Designing a nanobody against the phosphatase SixA

An arginine stands out among the many acidic side chains at this site on the target, phosphohistidine phosphatase SixA from Geovibrionaceae. The binder is a nanobody, numbered sequentially along its chain. Every structure and binding outcome here comes from prediction, and none from measurement.

Target sequence: MEKTGGKSLFNVRINQVNVMRQYFIRHAHAQERHEWEEDDMLRPLTAEGKRRMELAARRYFSMYPAPYHVVTSEAVRAMQTAEIVCGVTKGELVREPLLNPGADIACWLEAVKKLPGNTTTAFVGHEPDMTDFLSFYMAGSSMEIVLKKGSICHLENRHLVNLVQQKLLTD

Starting binder: QVQLVESGGGLVQVGGSLRLSCVVSGSDFDRYDVGWYRQAPGKRREMVADIRRRGKIEYAGSVKGRFTISRDNAKKTSYLQMNNVKPEDTGVYYCRLIGAHTYWGQGTQVTVSS

Backbone model:
């Protein structure tokens, strides 16, 4: 155990190995746009969307390290997804307007860079913003990626470990 | 300031065709999805078609196969091609930008007559 400034390193949330672990989660199934006339930022998850997200989060994070922070778009459907993940993983929920719908690659990069490189973080956002960013982040170019609602893209040091569609965790 | 102006509405006979346009100014059009909605007298406004900024399209079941939505990002314009129109297609048609903010146009009247 190493002390810095009179504090024990046991109080700092760090990964056991020197790795940057990131989960990119598309918000769970929300009410359909055609049935929602209010501000789209307020459109919530369906009851079934919530149930499936909780099951998927429990299954995935029983096998892989839980995030210390869950960083989310302010859209209600994203916040509700993040709350479910926090309930399962006990991570801290962090609201991040940079991830709101329409975010470009620069916005996503800025949000990601706010976190230390030796921690575990989940990011909850929207399509196609998230797959646009992931293509750039992993490959520096365009890639065709399918990320369905409630699915998890898992990176370690910007390398793809898993891309798991929610159906595989819930059916 | 963001403005959405629909045009192309009017009187059309059953089975006919009409093309609506929505011209957008004052925004980064590329950052928004576009929806077309309609409202008949005494009814609630309903979604007709939606086109995402990367081109994914969804239609209400009542118009699928008859209507076609498109967008031209260079012209900041969305189009709704209405074919084989029916009396139930009568109403005020609105375009909507959907994203971190929501903007509505003023609407254009479509009336289907026999």
């Amino acid at each position: 155990m190493e002390k810095t400034g009179g504090k024990s390193l046991f109080n700092v949330r760090i990964n056991q190995v020197n790795v940057m672990r990131q989960y990119f989660i598309r918000h769970a199934h929300a009410q359909e746009r055609h049935e929602w006339e209010e501000d789209d930022m307020l459109r919530p998850l369906t009851a079934e969307g919530k149930r499936r997200m909780e099951l998927a989060a429990r299954r995935y994070f029983s096998m892989y390290p839980a995030p210390y922070h869950v960083v989310t778009s302010e859209a209600v459907r994203a916040m509700q997804t993040a709350e479910i993940v926090c309930g399962v993983t006990k991570g801290e929920l962090v609201r991040e307007p940079l991830l709101n719908p329409g975010a470009d690659i620069a916005c996503w990069l800025e949000a990601v860079k706010k976190l230390p490189g030796n921690t575990t973080t989940a990011f909850v956002g929207h399509e196609p913003d998230m797959t646009d960013f992931l293509s750039f982040y992993m490959a520096g170019s365009s890639m065709e990626i399918v990320l369905k609602k409630g699915s998890i893209c898992h990176l370690e040091n910007r390398h793809l470990v898993n891309l798991v569609q929610q159906k595989l965790l819930t059916d | 300031q963001v403005q959405l102006v629909e045009s192309g509405g009017g009187l059309v006979q059953v089975g006919g065709s009409l093309r609506l346009s929505c011209v957008v100014s004052g925004s980064d059009f590329d950052r928004y999805d576009v929806g077309w909605y309609r409202q008949a007298p005494g009814k609630r406004r309903e979604m007709v078609a939606d086109i995402r900024r990367r081109g994914k399209i969804e239609y209400a079941g009542s118009v699928k196969g008859r209507f076609t939505i498109s967008r031209d990002n260079a012209k900041k314009t969305s189009y709704l091609q209405m074919n084989n129109v029916k009396p139930e297609d009568t109403g005020v048609y609105y375009c909507r930008l959907i994203g971190a903010h929501t903007y509505w146009g003023q609407g254009t009247q479509v009336t289907v007559s026999s």

Each design makes replacements in the binder and is compared with the reference, the best design so far, which at first is the starting binder.

Problem. True or false: D30N in CDR1 with R54G in CDR2 would cost the binder some of its binding.

Solution. False; it is predicted to gain binding. Binder position 30 makes no lasting contact as either residue. Binder R54 lies against target P128 and forms a salt bridge with target D132, whereas glycine only grazes P128. Binder T102 also loses its hydrogen bond to target D39. These losses do not explain the gain, and neither replacement can be credited alone. Both enter the reference.

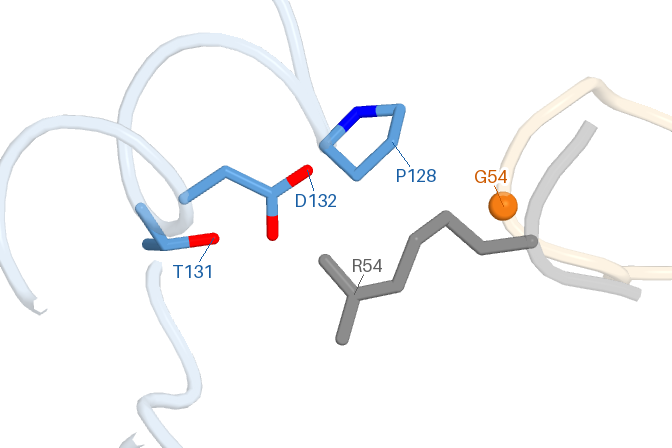
R54G near target P128, T131 and D132, with the old side chain gray, the new one orange and target residues blue. These views use one predicted model apiece and draw its polar contacts as dashes; a bond that most other predictions lack is treated as absent in the text.

Problem. Does the variant with R31N in CDR1 and R96Y in CDR3 lose affinity?

Solution. Yes, much of its predicted affinity is lost, and it has no reliable modelled placement. In the reference, binder R31 rests on target G102 and pairs with target D104, while binder R96 hydrogen-bonds to the backbone of target E38. Removing positive charges from an acidic site is a plausible cause, though either replacement could be responsible.

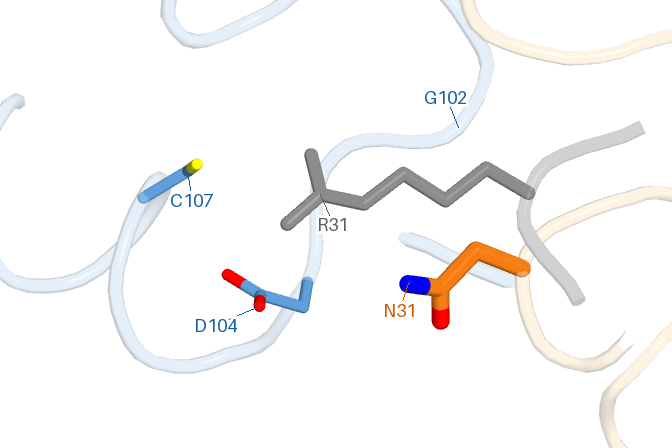
R31N beside target G102, D104 and C107.

Problem. Is R31N with V34A, both in CDR1, harmful or helpful?

Solution. Very harmful, the prediction suggests, leaving the binder's position uncertain. Binder V34 has no regular target contact, so suspicion falls on R31N, since asparagine is too short and too neutral to copy the salt bridge to target D104. V34A could still disturb the nanobody's own fold.

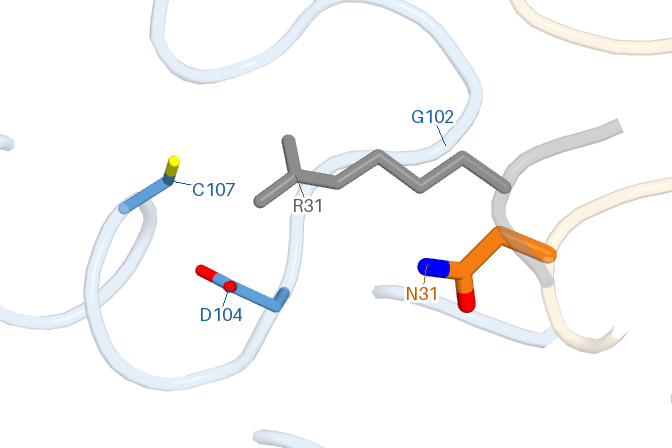
R31N with target G102, D104 and C107.

Problem. What would you expect G54L in CDR2 to do to the strength of binding, if anything?

Solution. Probably weaken it greatly, as the model finds no dependable way to dock it. Binder G54 just brushes target P128. The starting arginine fits here, so size alone is an incomplete explanation; a branched, oily side chain may suit the neighborhood of target D132 poorly.

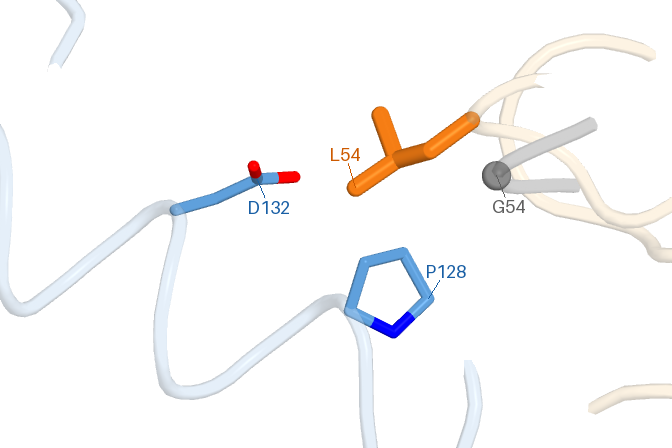
G54L near target P128 and D132.

Problem. Would ordering T102F, in CDR3, give you a better binder than the reference?

Solution. No, a far worse one by prediction, with no settled binding position. Binder T102 sits at the fringe of target D39 and D40. Carboxylates favor water or polar partners, so a phenyl ring is probably an unsuitable neighbor.

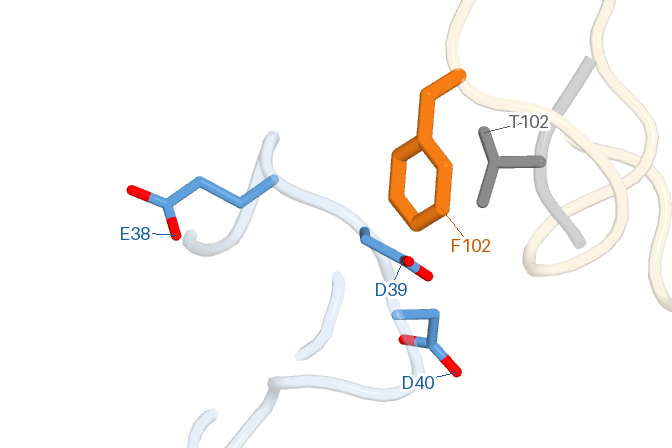
T102F laid onto the reference pose, beside target E38, D39 and D40.

Problem. True or false: R31N with A100P in CDR3 would cost the binder some of its binding.

Solution. True, a large loss is predicted, and the complex cannot be modelled reliably. Binder R31 is again unavailable to target D104. Binder A100 only skims target M41 and P101, but proline could constrain the loop. R31N is common to several losing designs, which implicates it without isolating it.

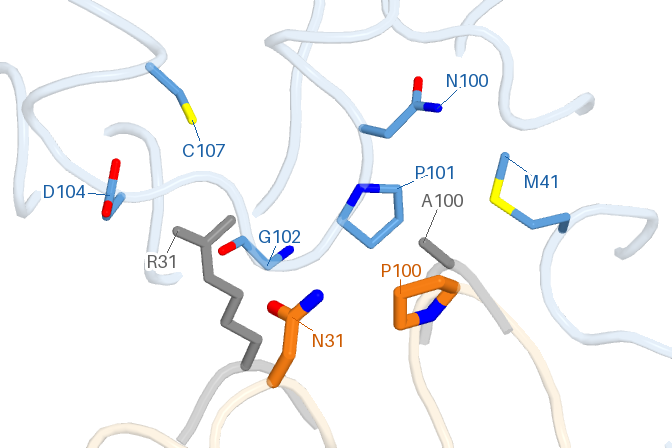
R31N and A100P with target M41, N100, P101, G102 and D104.

Problem. Does the variant with R52G in CDR2 and T102I in CDR3 lose affinity?

Solution. Yes, predicted affinity falls steeply, and no trustworthy arrangement emerges. Binder R52 leans against target R33, despite the like charges of that residue and nearby target R26. Glycine would remove both repulsion and contact, while isoleucine brings hydrocarbon toward target D39 and D40. Their effects cannot be separated.

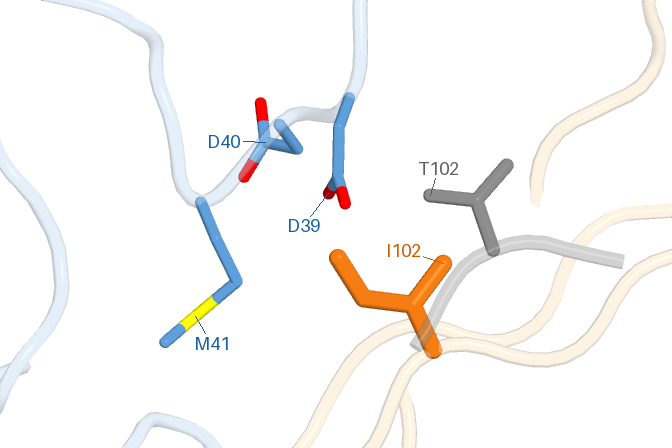
T102I near target D39, D40 and M41.

Problem. Is D50S in CDR2 harmful or helpful?

Solution. Harmful in the prediction, though less so than the earlier losses. Binder D50 forms a salt bridge with target R33, and the shorter, uncharged serine keeps no consistent contact. This lone replacement is good evidence that a carboxylate here helps hold the target's arginine.

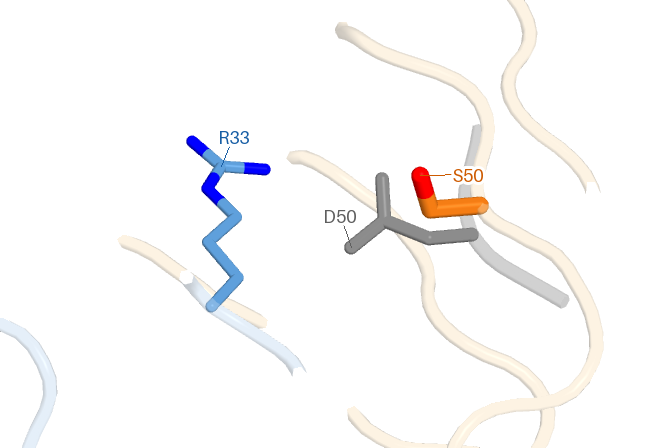
D50S facing target R33.

Problem. What would you expect R53P in CDR2 to do to binding?

Solution. Probably weaken it severely; the model no longer places the binder with confidence. Binder R53 lies against target G102 and P128, hydrogen-bonds to the backbone of E127 and forms a salt bridge with D129. Proline offers none of that reach, hydrogen donation or charge, and may also bend the loop.

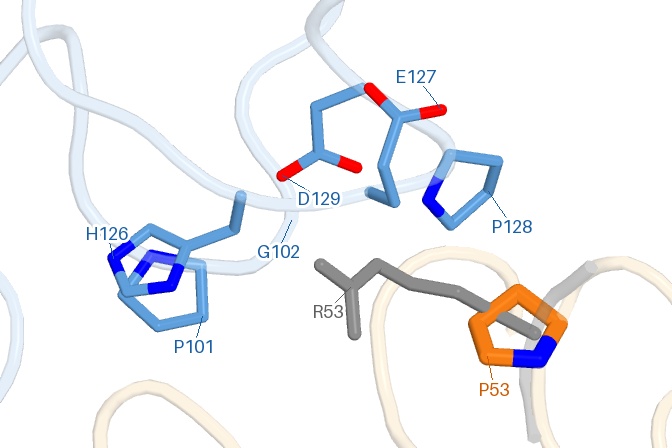
R53P laid onto the reference pose, near target G102, E127, P128 and D129.

Problem. Would ordering R52L, in CDR2, give you a better binder?

Solution. No, the predicted binder is much worse. Leucine removes the like charge near target R26 and R33, but it hardly reaches R33, and the salt bridge from binder D50 to that arginine disappears. Relieving repulsion is apparently not enough when the neighboring charge pair is disturbed.

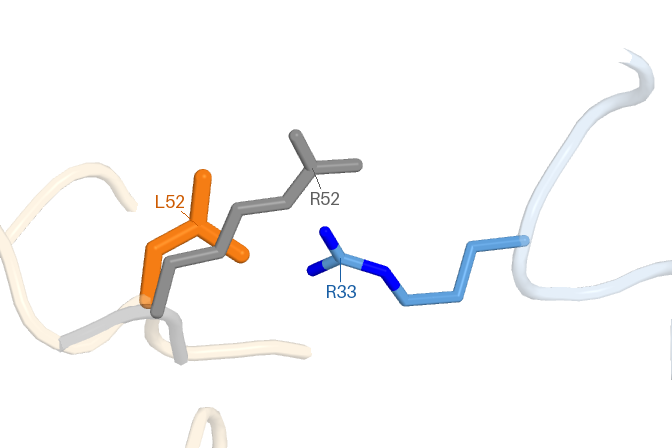
R52L beside target R33.

Problem. True or false: D33Y in CDR1 with T102L in CDR3 would cost the binder some of its binding.

Solution. True, predicted binding drops sharply, with no convincing docked structure. Binder D33 nestles against target R33 and pairs with its charge, which tyrosine cannot do. Leucine is another nonpolar residue directed toward target D39 and D40. Either could account for the loss.

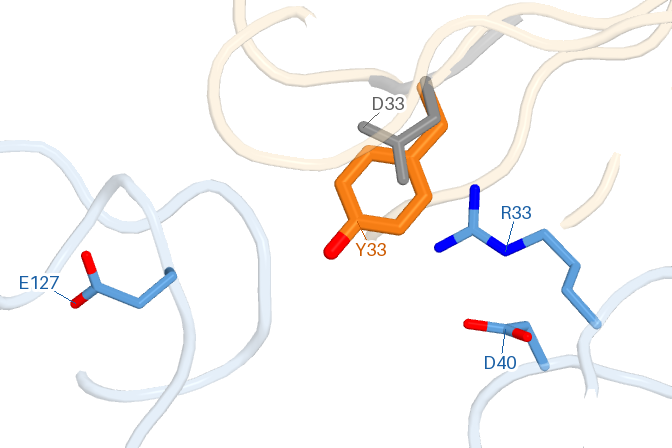
D33Y laid onto the reference pose, with target R33, D40 and E127.

Problem. Does the variant with R52E in CDR2 and T102D in CDR3 lose affinity?

Solution. No, it gains predicted affinity. Binder E52 makes only glancing contact with target R33, but it puts negative charge near the target's arginines and, unlike leucine, preserves the binder D50 salt bridge. Binder D102 sits close to target D39, a like-charge pairing that does not explain a gain. Binder framework residue R44 also acquires a salt bridge with target E37. The credit cannot be divided, and both replacements join the reference.

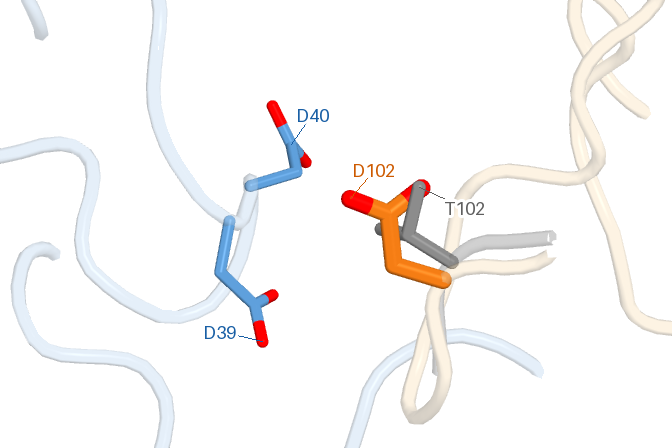
T102D next to target D39 and D40.

Problem. Is D33S in CDR1 with D50E in CDR2 harmful or helpful?

Solution. Strongly harmful, by prediction, and the docking becomes doubtful. Both binder aspartates form salt bridges with target R33. Serine drops one charge, and the longer glutamate may misplace the other, though this design cannot show whether D50E alone is tolerated.

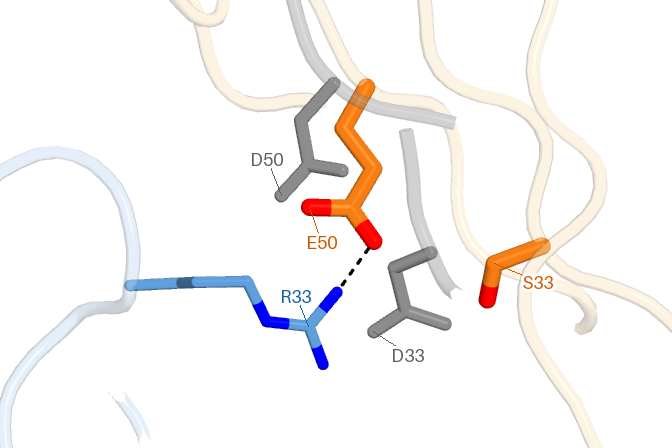
D50E and D33S around target R33.

Problem. What would you expect A100R in CDR3 to do to binding?

Solution. Probably strengthen it, according to the model. Binder A100 has only faint contact with target M41, N100 and P101. Arginine lies along target N100 and hydrogen-bonds to the backbone of N100 and P101. Its long side chain seems to reach carbonyl oxygens that a methyl group cannot use. This replacement earns the gain alone and enters the reference.

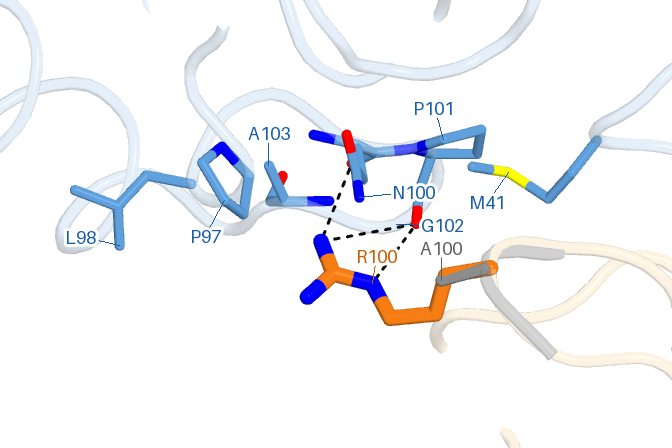
A100R with target M41, N100, P101 and G102.

Problem. Would ordering R31D in CDR1 with G54Y in CDR2 give you a better binder?

Solution. No, a much poorer one is predicted, with no secure placement. In the current reference, binder R31 hydrogen-bonds to the backbone of target G102 and A103, rests against G102 and D104, and makes its salt bridge with D129. Aspartate would face those acidic residues with their own charge. Tyrosine may also crowd target P128, so the blame cannot be assigned.

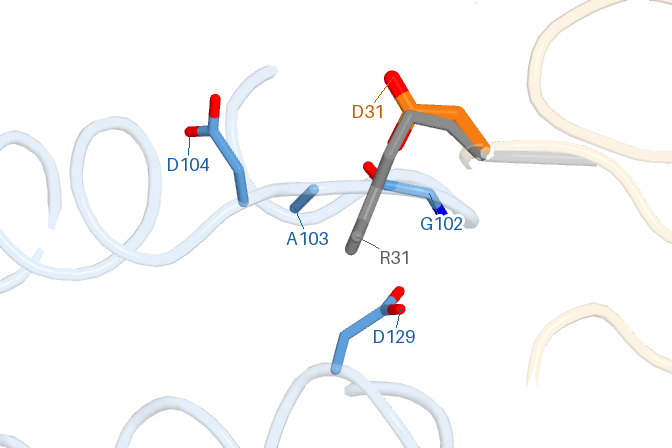
R31D laid onto the reference pose, near target G102, A103, D104 and D129.

Problem. True or false: R53W in CDR2 with R100H in CDR3 would cost the binder some of its binding.

Solution. True, a heavy loss is predicted, and the binding position is unresolved. Tryptophan cannot reproduce the salt bridge from binder R53 to target D129. Histidine is probably too short to match the bonds from binder R100 to the backbone of target N100 and P101. Either loss may matter.

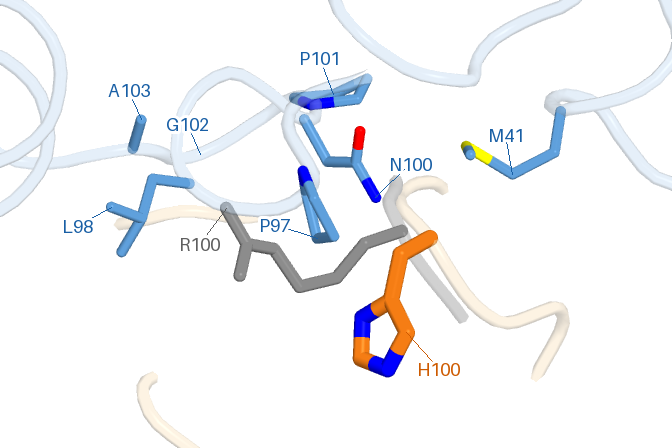
R100H laid onto the reference pose, near target M41, N100, P101 and G102.

Problem. Does the variant with R96Q and D102N, both in CDR3, lose affinity?

Solution. Yes, a great deal of predicted affinity is lost. Binder N102 trades repulsion with target D39 for a hydrogen bond, and binder R53 gains contact with target P101. However, binder Q96 loses the arginine's bond to the backbone of target E38, and binder K56 approaches the like charge of target K149. Losing R96 is the likelier cause, although it is never replaced alone.

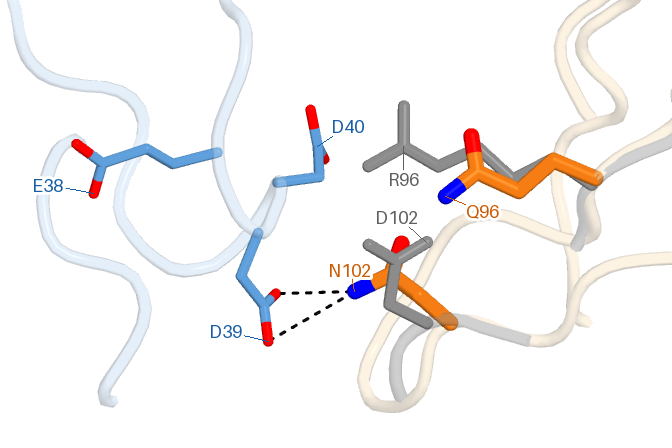
D102N and R96Q beside target E38, D39 and D40.

Problem. Is G54F in CDR2 harmful or helpful?

Solution. Very harmful, it appears, with no credible predicted complex. A ring might seem a good partner for target P128, which binder G54 only just meets. Yet phenylalanine fares like leucine, suggesting that hydrophobic bulk fits badly here or that the loop benefits from glycine's flexibility.

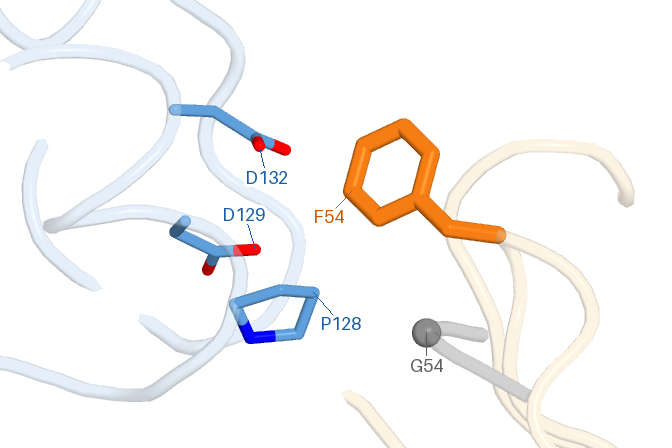
G54F near target P128, D129 and D132.

The best design overall carries D30N, R52E, R54G, A100R and T102D. It is predicted to bind far better than the starting binder, and its modelled interface is confident.

Final binder: QVQLVESGGGLVQVGGSLRLSCVVSGSDFNRYDVGWYRQAPGKRREMVADIERGGKIEYAGSVKGRFTISRDNAKKTSYLQMNNVKPEDTGVYYCRLIGRHDYWGQGTQVTVSS

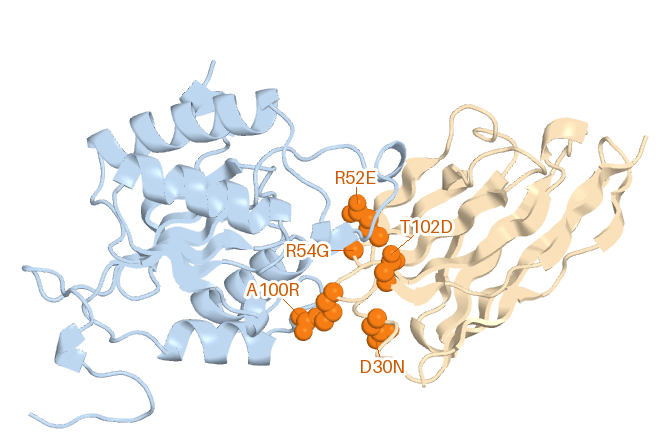
The whole final complex, with the target pale blue, the binder pale orange and side chains that differ from the start as orange spheres.

The predictions favor a binder that meets target R33 with acidic side chains and the surrounding surface with arginines. Binder D33 and D50 pair with R33, with E52 nearby, while binder I98 lies against target R33 and D40, and binder M47 against target H34. Binder R31 and R53 engage target D129 and the neighboring loop backbone, binder R96 bonds to the backbone of target E38, and binder R44 pairs with target E37. Binder R100, reaching the backbone of target N100 and P101, is the clearest single improvement.

The predictions also favor glycine at binder position 54 and a small polar residue at 102. They argue against large hydrophobic residues at either position, leucine at 52, and giving up the charged residues that carry the interface, with the most direct evidence at D50 and R53. Like charges need not all be removed, since the best design keeps binder E58 near target E32 and binder D102 near target D39.